The target is a DUF309 domain-containing protein from Rhodobacterales.

Target sequence: MAWTGPLTLPPEPYFPGQNTRPSETYFAPFKAGVSGGVGELEECAAFSAGLSAFGERYYWEAHEFWEPVWMALPQNSVEKLFLRGLIQLANAGLKARMGKDGAALRILKLADAALAEALVRAGDAPILGMSRGAVQGLRRQAIEDSASIVHYDA

Starting minibinder sequence: MKKKKKKKAIKIGQRAIDILRRKAKRNPRQRERYAEEIKRLQEIFDRYLFDSDFGPDAEDALELLERIISSGKIDPDDLLFLFERLLSWYE

In silico complex, binder last:
Amino acid sequence: MAWTGPLTLPPEPYFPGQNTRPSETYFAPFKAGVSGGVGELEECAAFSAGLSAFGERYYWEAHEFWEPVWMALPQNSVEKLFLRGLIQLANAGLKARMGKDGAALRILKLADAALAEALVRAGDAPILGMSRGAVQGLRRQAIEDSASIVHYDA
Amino acid sequence: MKKKKKKKAIKIGQRAIDILRRKAKRNPRQRERYAEEIKRLQEIFDRYLFDSDFGPDAEDALELLERIISSGKIDPDDLLFLFERLLSWYE
């Protein structure tokens, strides 16, 4: 049913237009079990794989793992809004790593807006098991490759 | 990209933009929120009408966009998000 084996990331992160897009075989086992309500989705292999990929600075892969989870989350839920924000944070990190700072900043603003709204709606409660501090950590990592975005935050 | 795929992509993209415009028009507060993004999306989409190079990443985003439009449960924020994803590959 759901994939429970270890995560194997491609040999290098994918940068669209610059290197080879990874085989779907890296993602398909994790995507196959994406179903259920918010609780099941929070604990599914695809969601945790996305967090692991994000932490490895495999930003395109993080968004690829998270996309089916986002599709499955209930319409208008705080969790769907939050995951949209996380996906955009990964996309900003991707563009920053590609040296596309203008796109990275624009996408970061979209991520910030979605994440801020989700966190207001949730108050102090975690969203998909993530605290405010965990989100700040992901955001800090995503922007570290762009000097212009670090300046924007200052 | 083959002529059939390009025609389909143009149709899906234009339909998504039309849906966003109608949703924004029906809610004046949403109009300002979405106006700059719709303008930017339309400008980039118009640029790619004559470009044959929709790579596989763009094709994936278009397929997902088509699935959401076909579902009948269309959230403007989801359409904007997917369109942003599509167009970010061309920036």
């Amino acid at each position: 049913m759901a994939w429970t084996g270890p995560l194997t990331l491609p040999p290098e992160p994918y940068f669209p237009g610059q290197n080879t897009r990874p085989s779907e075989t890296y993602f398909a086992p994790f995507k196959a079990g994406v179903s259920g309500g918010v609780g099941e989705l929070e604990e599914c292999a695809a969601f945790s794989a996305g967090l692991s990929a994000f932490g490895e600075r495999y930003y395109w892969e993080a968004h690829e793992f998270w996309e089916p989870v986002w599709m499955a989350l209930p319409q208008n839920s705080v969790e769907k809004l939050f995951l949209r924000g996380l996906i955009q944070l990964a996309n900003a990190g991707l563009k920053a790593r590609m040296g596309k700072d203008g796109a990275a900043l624009r996408i970061l603003k979209l991520a910030d807006a979605a994440l801020a709204e989700a966190l207001v709606r949730a108050g102090d409660a975690p969203i998909l098991g993530m605290s405010r501090g965990a989100v700040q950590g992901l955001r800090r990592q995503a922007i570290e490759d762009s000097a212009s975005i670090v300046h924007y935050d200052a | 990209m083959k002529k059939k795929k390009k025609k389909k992509a143009i149709k899906i993209g234009q339909r998504a933009i039309d849906i966003l415009r109608r949703k924004a028009k029906r809610n004046p507060r949403q109009r300002e929120r979405y106006a700059e993004e719709i303008k930017r999306l339309q400008e980039i989409f118009d640029r790619y009408l004559f470009d044959s190079d929709f790579g596989p990443d763009a094709e994936d985003a278009l397929e997902l966009l088509e699935r959401i439009i076909s579902s009948g449960k269309i959230d403007p924020d989801d359409l904007l998000f997917l369109f942003e994803r599509l167009l970010s590959w061309y920036e």

All structures and binding outcomes described here are computed, and none has been confirmed by experiment.

The first edit is Arg85Leu, which replaces a charged side chain in the binder's fourth helix with a hydrophobic one. The template, meaning the best design so far, is the starting sequence, and it has no reliable placement on the target, so Arg85 has no assignable partners. The variant's predicted target affinity is similar to the template's. Its placement is also uncertain, and the edit is not kept.

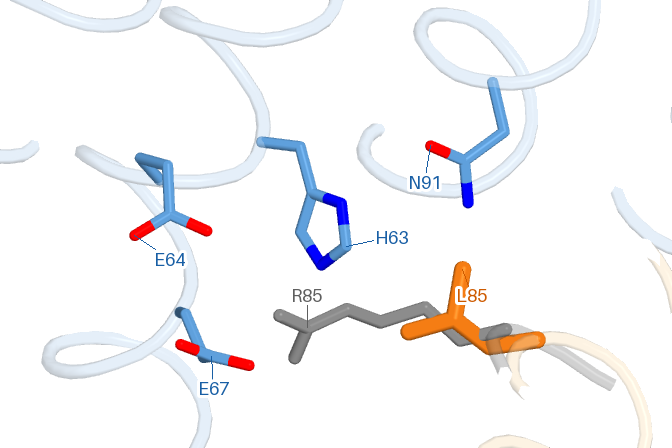
Arg85Leu near target His63, Glu64, Glu67 and Asn91, with the old side chain in gray, the new one in orange and target residues in blue. Here and below, any dashes link polar atoms that lie close in one sampled model; the discussion ignores those that don't recur across predictions.

Asp78Ile puts a branched hydrocarbon in place of an acid earlier in the same helix, where contacts are likewise undefined. Relative to the template, the edit makes the design a poorer predicted binder. The complex remains unresolved, so no particular interaction can be blamed.

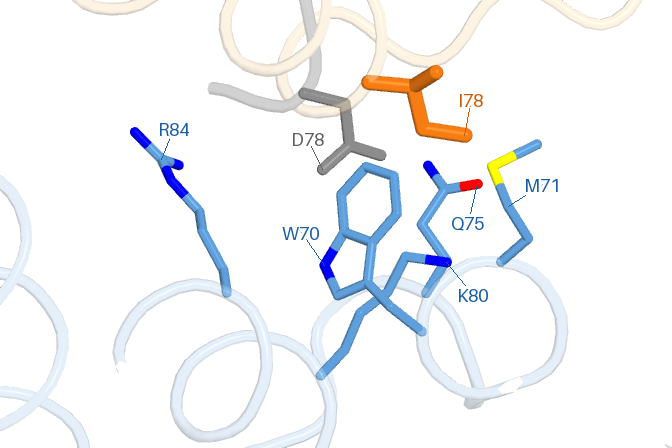
Asp78Ile with target Trp70, Met71, Gln75, Lys80 and Arg84.

Arg67Lys exchanges one basic residue for another in the third helix, again with no known target partner. Benchmarked against the template, the variant ranks equally for predicted binding and is set aside. No dependable binding mode emerges, and preserving the charge may be why so little changes.

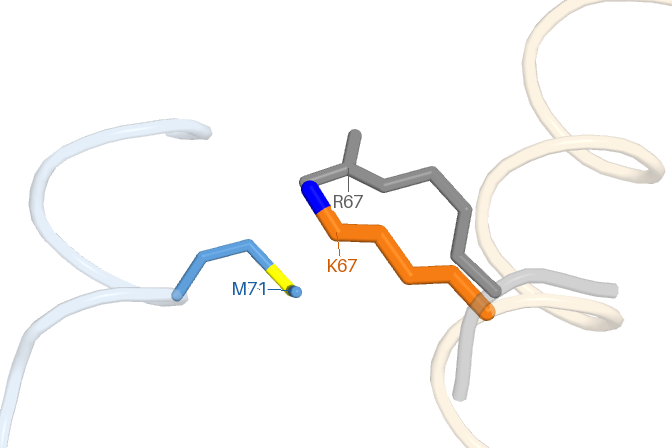
Arg67Lys with target Met71.

Asp57Tyr introduces an aromatic ring near the start of the third helix, replacing an aspartate whose contacts cannot be assigned. Predicted affinity is lower than for the template. The variant has no trustworthy pose either, leaving it open whether the added bulk or the missing charge is responsible.

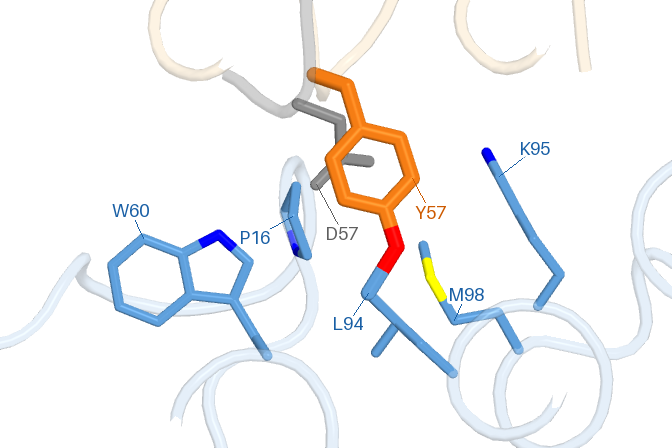
Asp57Tyr with target Pro16, Trp60, Leu94, Lys95 and Met98, the old binder overlaid on the new pose.

Asp78Tyr returns to the unplaced aspartate of the fourth helix, this time with a large aromatic residue. The edit yields a poorer predicted binder than the template, still without a settled position on the target. Isoleucine and tyrosine both remove a negative charge and add bulk, so a small acid may suit this site better.

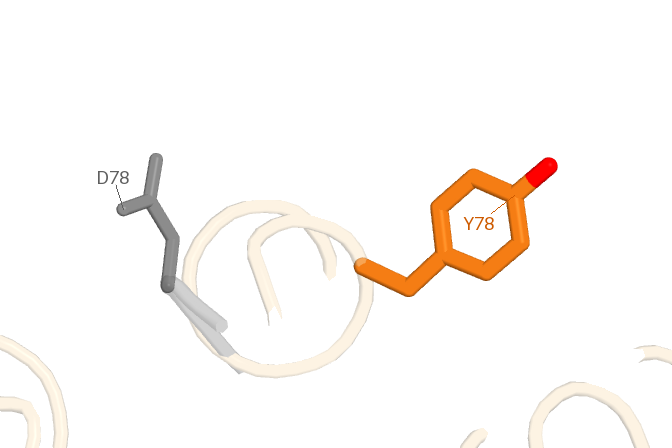
Asp78Tyr, with the old binder overlaid on the new pose and no target residue close enough to show.

Pro56Phe replaces a proline at the beginning of the third helix, which also has no defined contacts. Against the template, the variant ranks lower for predicted binding, and its docking stays ambiguous. Proline often fits well in the first turn of a helix, so the cost could lie in the binder's own shape.

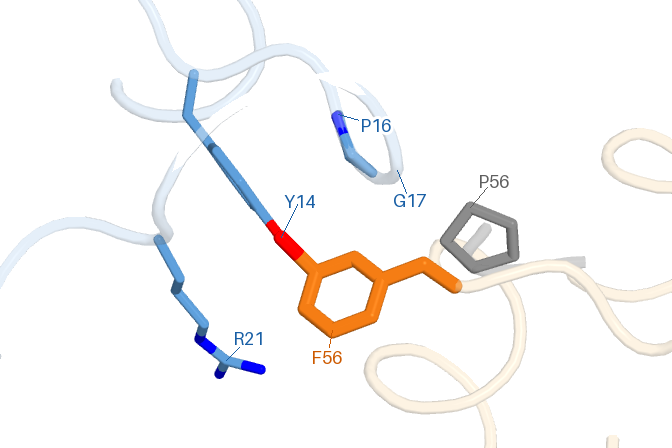
Pro56Phe with target Tyr14, Pro16, Gly17 and Arg21, the old binder overlaid on the new pose.

Ala61Lys places a long, positively charged side chain in the third helix, where alanine has no established partner. Predicted affinity is much higher, and the variant becomes the template. The binder now adopts a well-defined pose, in which Lys61 forms salt bridges with target Glu64 and Glu67, hydrogen bonds to target His63, and lies against His63 and Glu67. These residues form an acidic patch on one face of a target helix. A methyl group offers such a patch little, whereas lysine has both the reach and the complementary charge, and probably fixes the binder's orientation.

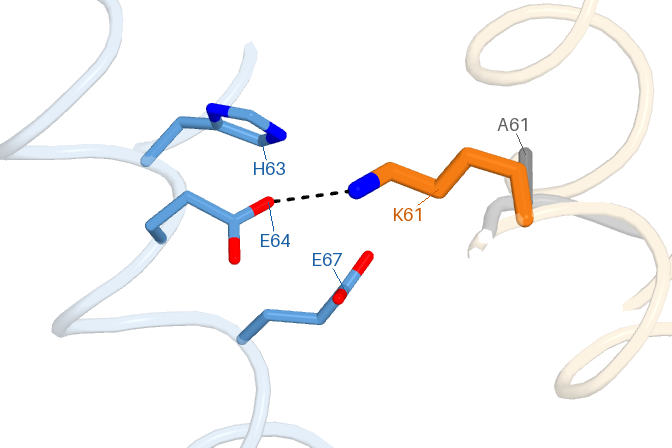
Ala61Lys with target His63, Glu64 and Glu67.

Leu20Asn, made on the template that now carries Lys61, alters a first-helix residue with no persistent target contact. Relative to that template, the variant is a much poorer predicted binder, and the defined pose is lost. Direct contacts do not explain this. Leucine may help hold the binder's helices together, a role that asparagine, being polar and less favorable in helices, would fill badly.

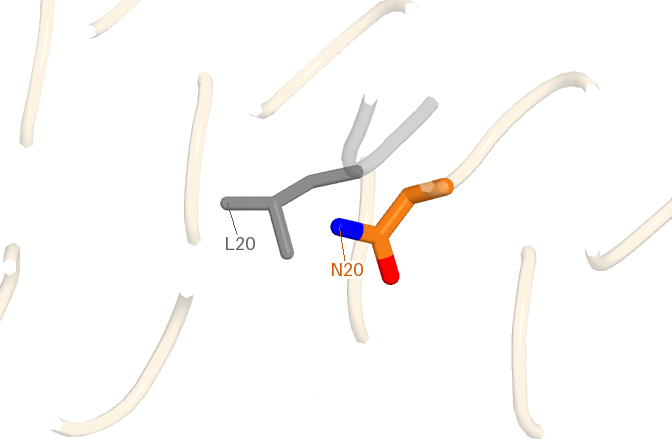
Leu20Asn, with no target residue close enough to show.

Phe54Gly removes an aromatic side chain from the loop leading into the third helix, where it makes no lasting contact with the target. The variant ranks higher than the template for predicted binding and takes its place. Gly54 does not engage the target either, but nearby binder Asp57 gains a hydrogen bond to target Trp60 while ceasing to pack against target Tyr14. Glycine permits backbone angles that other residues disfavor, and may let the start of the helix settle more comfortably.

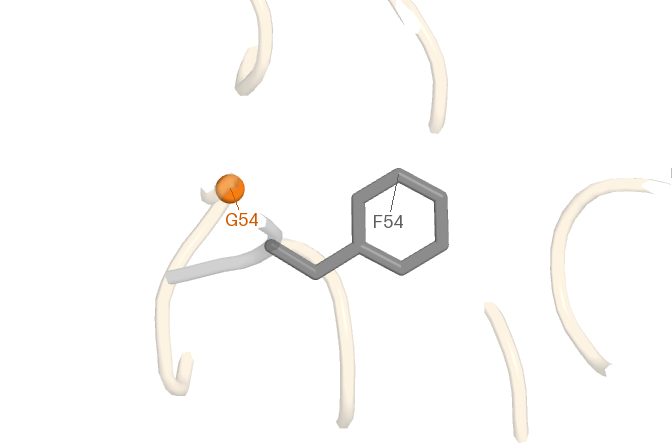
Phe54Gly, with the old binder overlaid on the new pose and no target residue close enough to show.

Asp57Asn turns that aspartate into a neutral amide of nearly the same shape. In the template, which holds Ala61Lys+Phe54Gly, Asp57 hydrogen bonds to target Tyr14 and Trp60, rests against Pro16 and forms a salt bridge with Arg21. Predicted affinity is far lower for the variant, which can no longer be placed reliably. Since size hardly changes, the carboxylate itself seems to matter, accepting hydrogen bonds while balancing the arginine's charge. The earlier tyrosine also lacks this group.

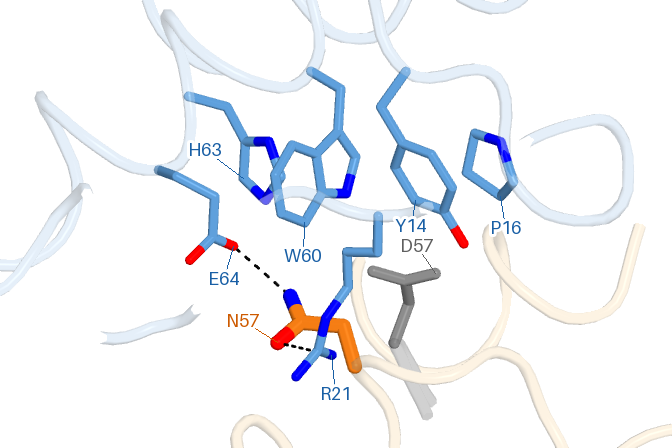
Asp57Asn with target Tyr14, Pro16, Arg21, Trp60, His63 and Glu64.

Asp75Ser changes the loop before the fourth helix, where the aspartate only grazes target Gln75 and Asn76. The edit makes the design a better predicted binder than the template and is carried forward. Ser75 merely brushes target Gln75, so no new interaction accounts for the gain. Serine can cap a helix much as aspartate does, and may do so here while easing repulsion from binder Asp77 and Asp78.

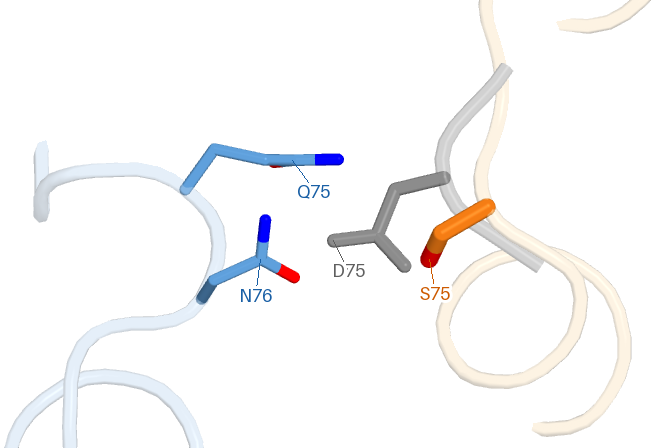
Asp75Ser with target Gln75 and Asn76.

Ile10Leu, made on the template bearing Ala61Lys+Phe54Gly+Asp75Ser, swaps isomers at a first-helix position that has no regular contact with the target. The variant ranks below the template for predicted binding. Leu10 also stays out of the interface, so any explanation is indirect: the different branching may fit less well within the binder.

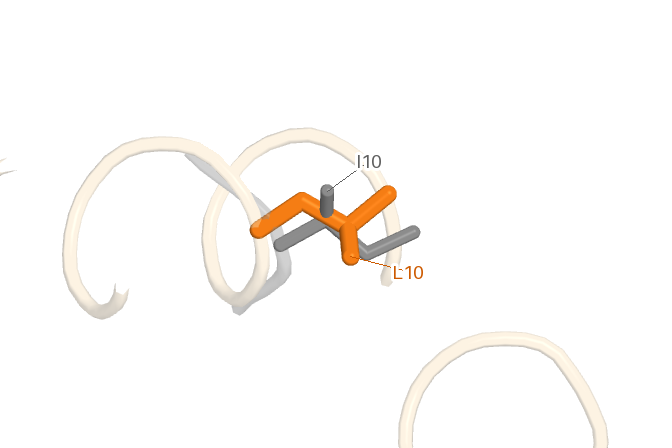
Ile10Leu, with no target residue close enough to show.

Asp77Gly deletes a side chain early in the fourth helix that has only fleeting contact with target Arg84. Predicted affinity is much lower than the template's. Gly77 is just as marginal to Arg84, but the interface shifts elsewhere. Binder Leu64 and Ile68 gain packing against target Glu67 and Met71, respectively. Meanwhile, binder Ile44 parts from target Arg106, binder Pro56 parts from target Arg21, and binder Glu84 loses its hydrogen bond to target Gln88. Glycine may loosen the helix and alter how the whole binder sits, although the lost charge could also contribute.

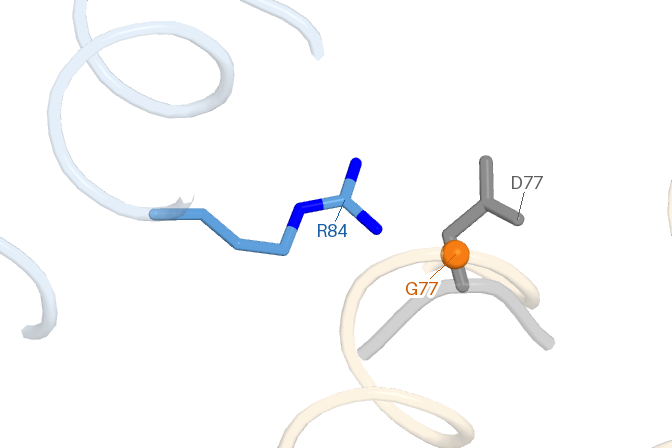
Asp77Gly with target Arg84.

Glu91Asp shortens the binder's C-terminal residue by one methylene group while keeping its charge. In the template, Glu91 lies against target Ala103 and forms a salt bridge with target Arg106. The edit makes the design a far poorer predicted binder, with no dependable pose. Charge alone is evidently insufficient, and the longer side chain is probably needed to pack on the alanine and still reach the arginine.

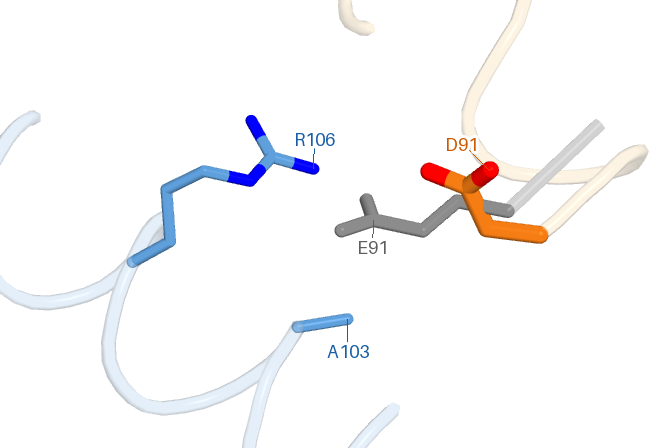
Glu91Asp with target Ala103 and Arg106.

Glu91Asn both shortens and neutralizes the same glutamate, the partner of target Ala103 and Arg106. Benchmarked against the template, the variant ranks far lower for predicted binding, and its placement becomes uncertain. Both replacements are shorter than glutamate, which points to reach as the shared problem. The separate value of the charge remains unclear.

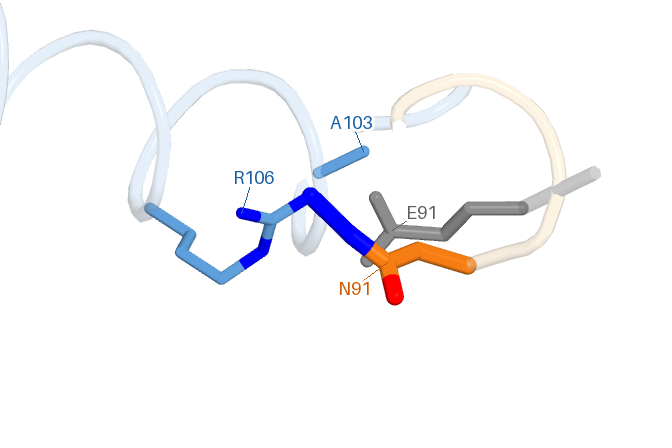
Glu91Asn with target Ala103 and Arg106.

Phe81Ile replaces an aromatic ring in the fourth helix with a smaller, branched side chain. The template's Phe81 nestles among target Trp70, Arg84, Ile87 and Gln88. Predicted affinity drops sharply, and the variant has no well-defined binding mode. Isoleucine is also hydrophobic, so shape is the likely issue: a broad, flat ring can span the tryptophan, the isoleucine and the nonpolar stems of the polar residues lining this site.

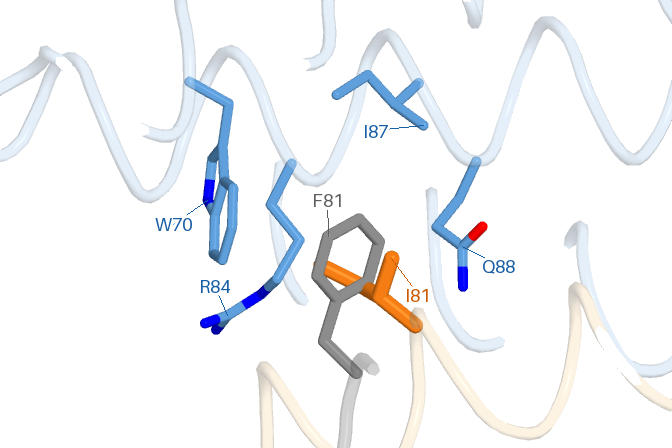
Phe81Ile with target Trp70, Arg84, Ile87 and Gln88, the variant overlaid on the earlier design's pose.

The best design overall is Ala61Lys+Phe54Gly+Asp75Ser, which has a confidently modelled interface and far better predicted binding than the starting sequence.

Final sequence: MKKKKKKKAIKIGQRAIDILRRKAKRNPRQRERYAEEIKRLQEIFDRYLFDSDGGPDAEDKLELLERIISSGKISPDDLLFLFERLLSWYE

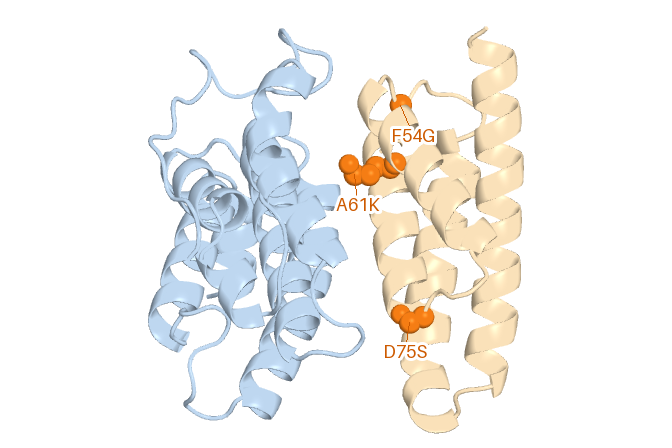
The whole final complex, with the target in pale blue, the binder in pale orange and side chains that differ from the start as orange spheres.

For this target, the predictions favor a binder whose third and fourth helices combine well-placed charges with aromatic packing. Position 61 calls for a long basic side chain facing target His63, Glu64 and Glu67. Position 57 calls for a carboxylate among target Tyr14, Arg21 and Trp60, position 81 for an aromatic ring beside target Trp70 and Ile87, and position 91 for an acid long enough to reach target Arg106.

Other modelled contacts support these, although their individual contributions are less certain. Binder Asp60, Asp78 and Glu84 pair with target Arg21, Arg84 and Arg106, respectively, and binder Arg85 hydrogen bonds to target Gln88 and Asn91. Binder Leu64 packs against target Met71, binder Leu82 against target Trp70, and binder Trp89 against target Pro16, Trp60 and Leu94.

In the binder's loops, the predictions prefer glycine at 54 and serine at 75. They argue against neutralizing Asp57, shortening Glu91, trading the ring of Phe81 for a branched side chain, or placing bulky residues at 56 and 78. They also favor leaving Ile10, Leu20 and Asp77 alone, since residues with little or no target contact may still hold the binding surface in shape.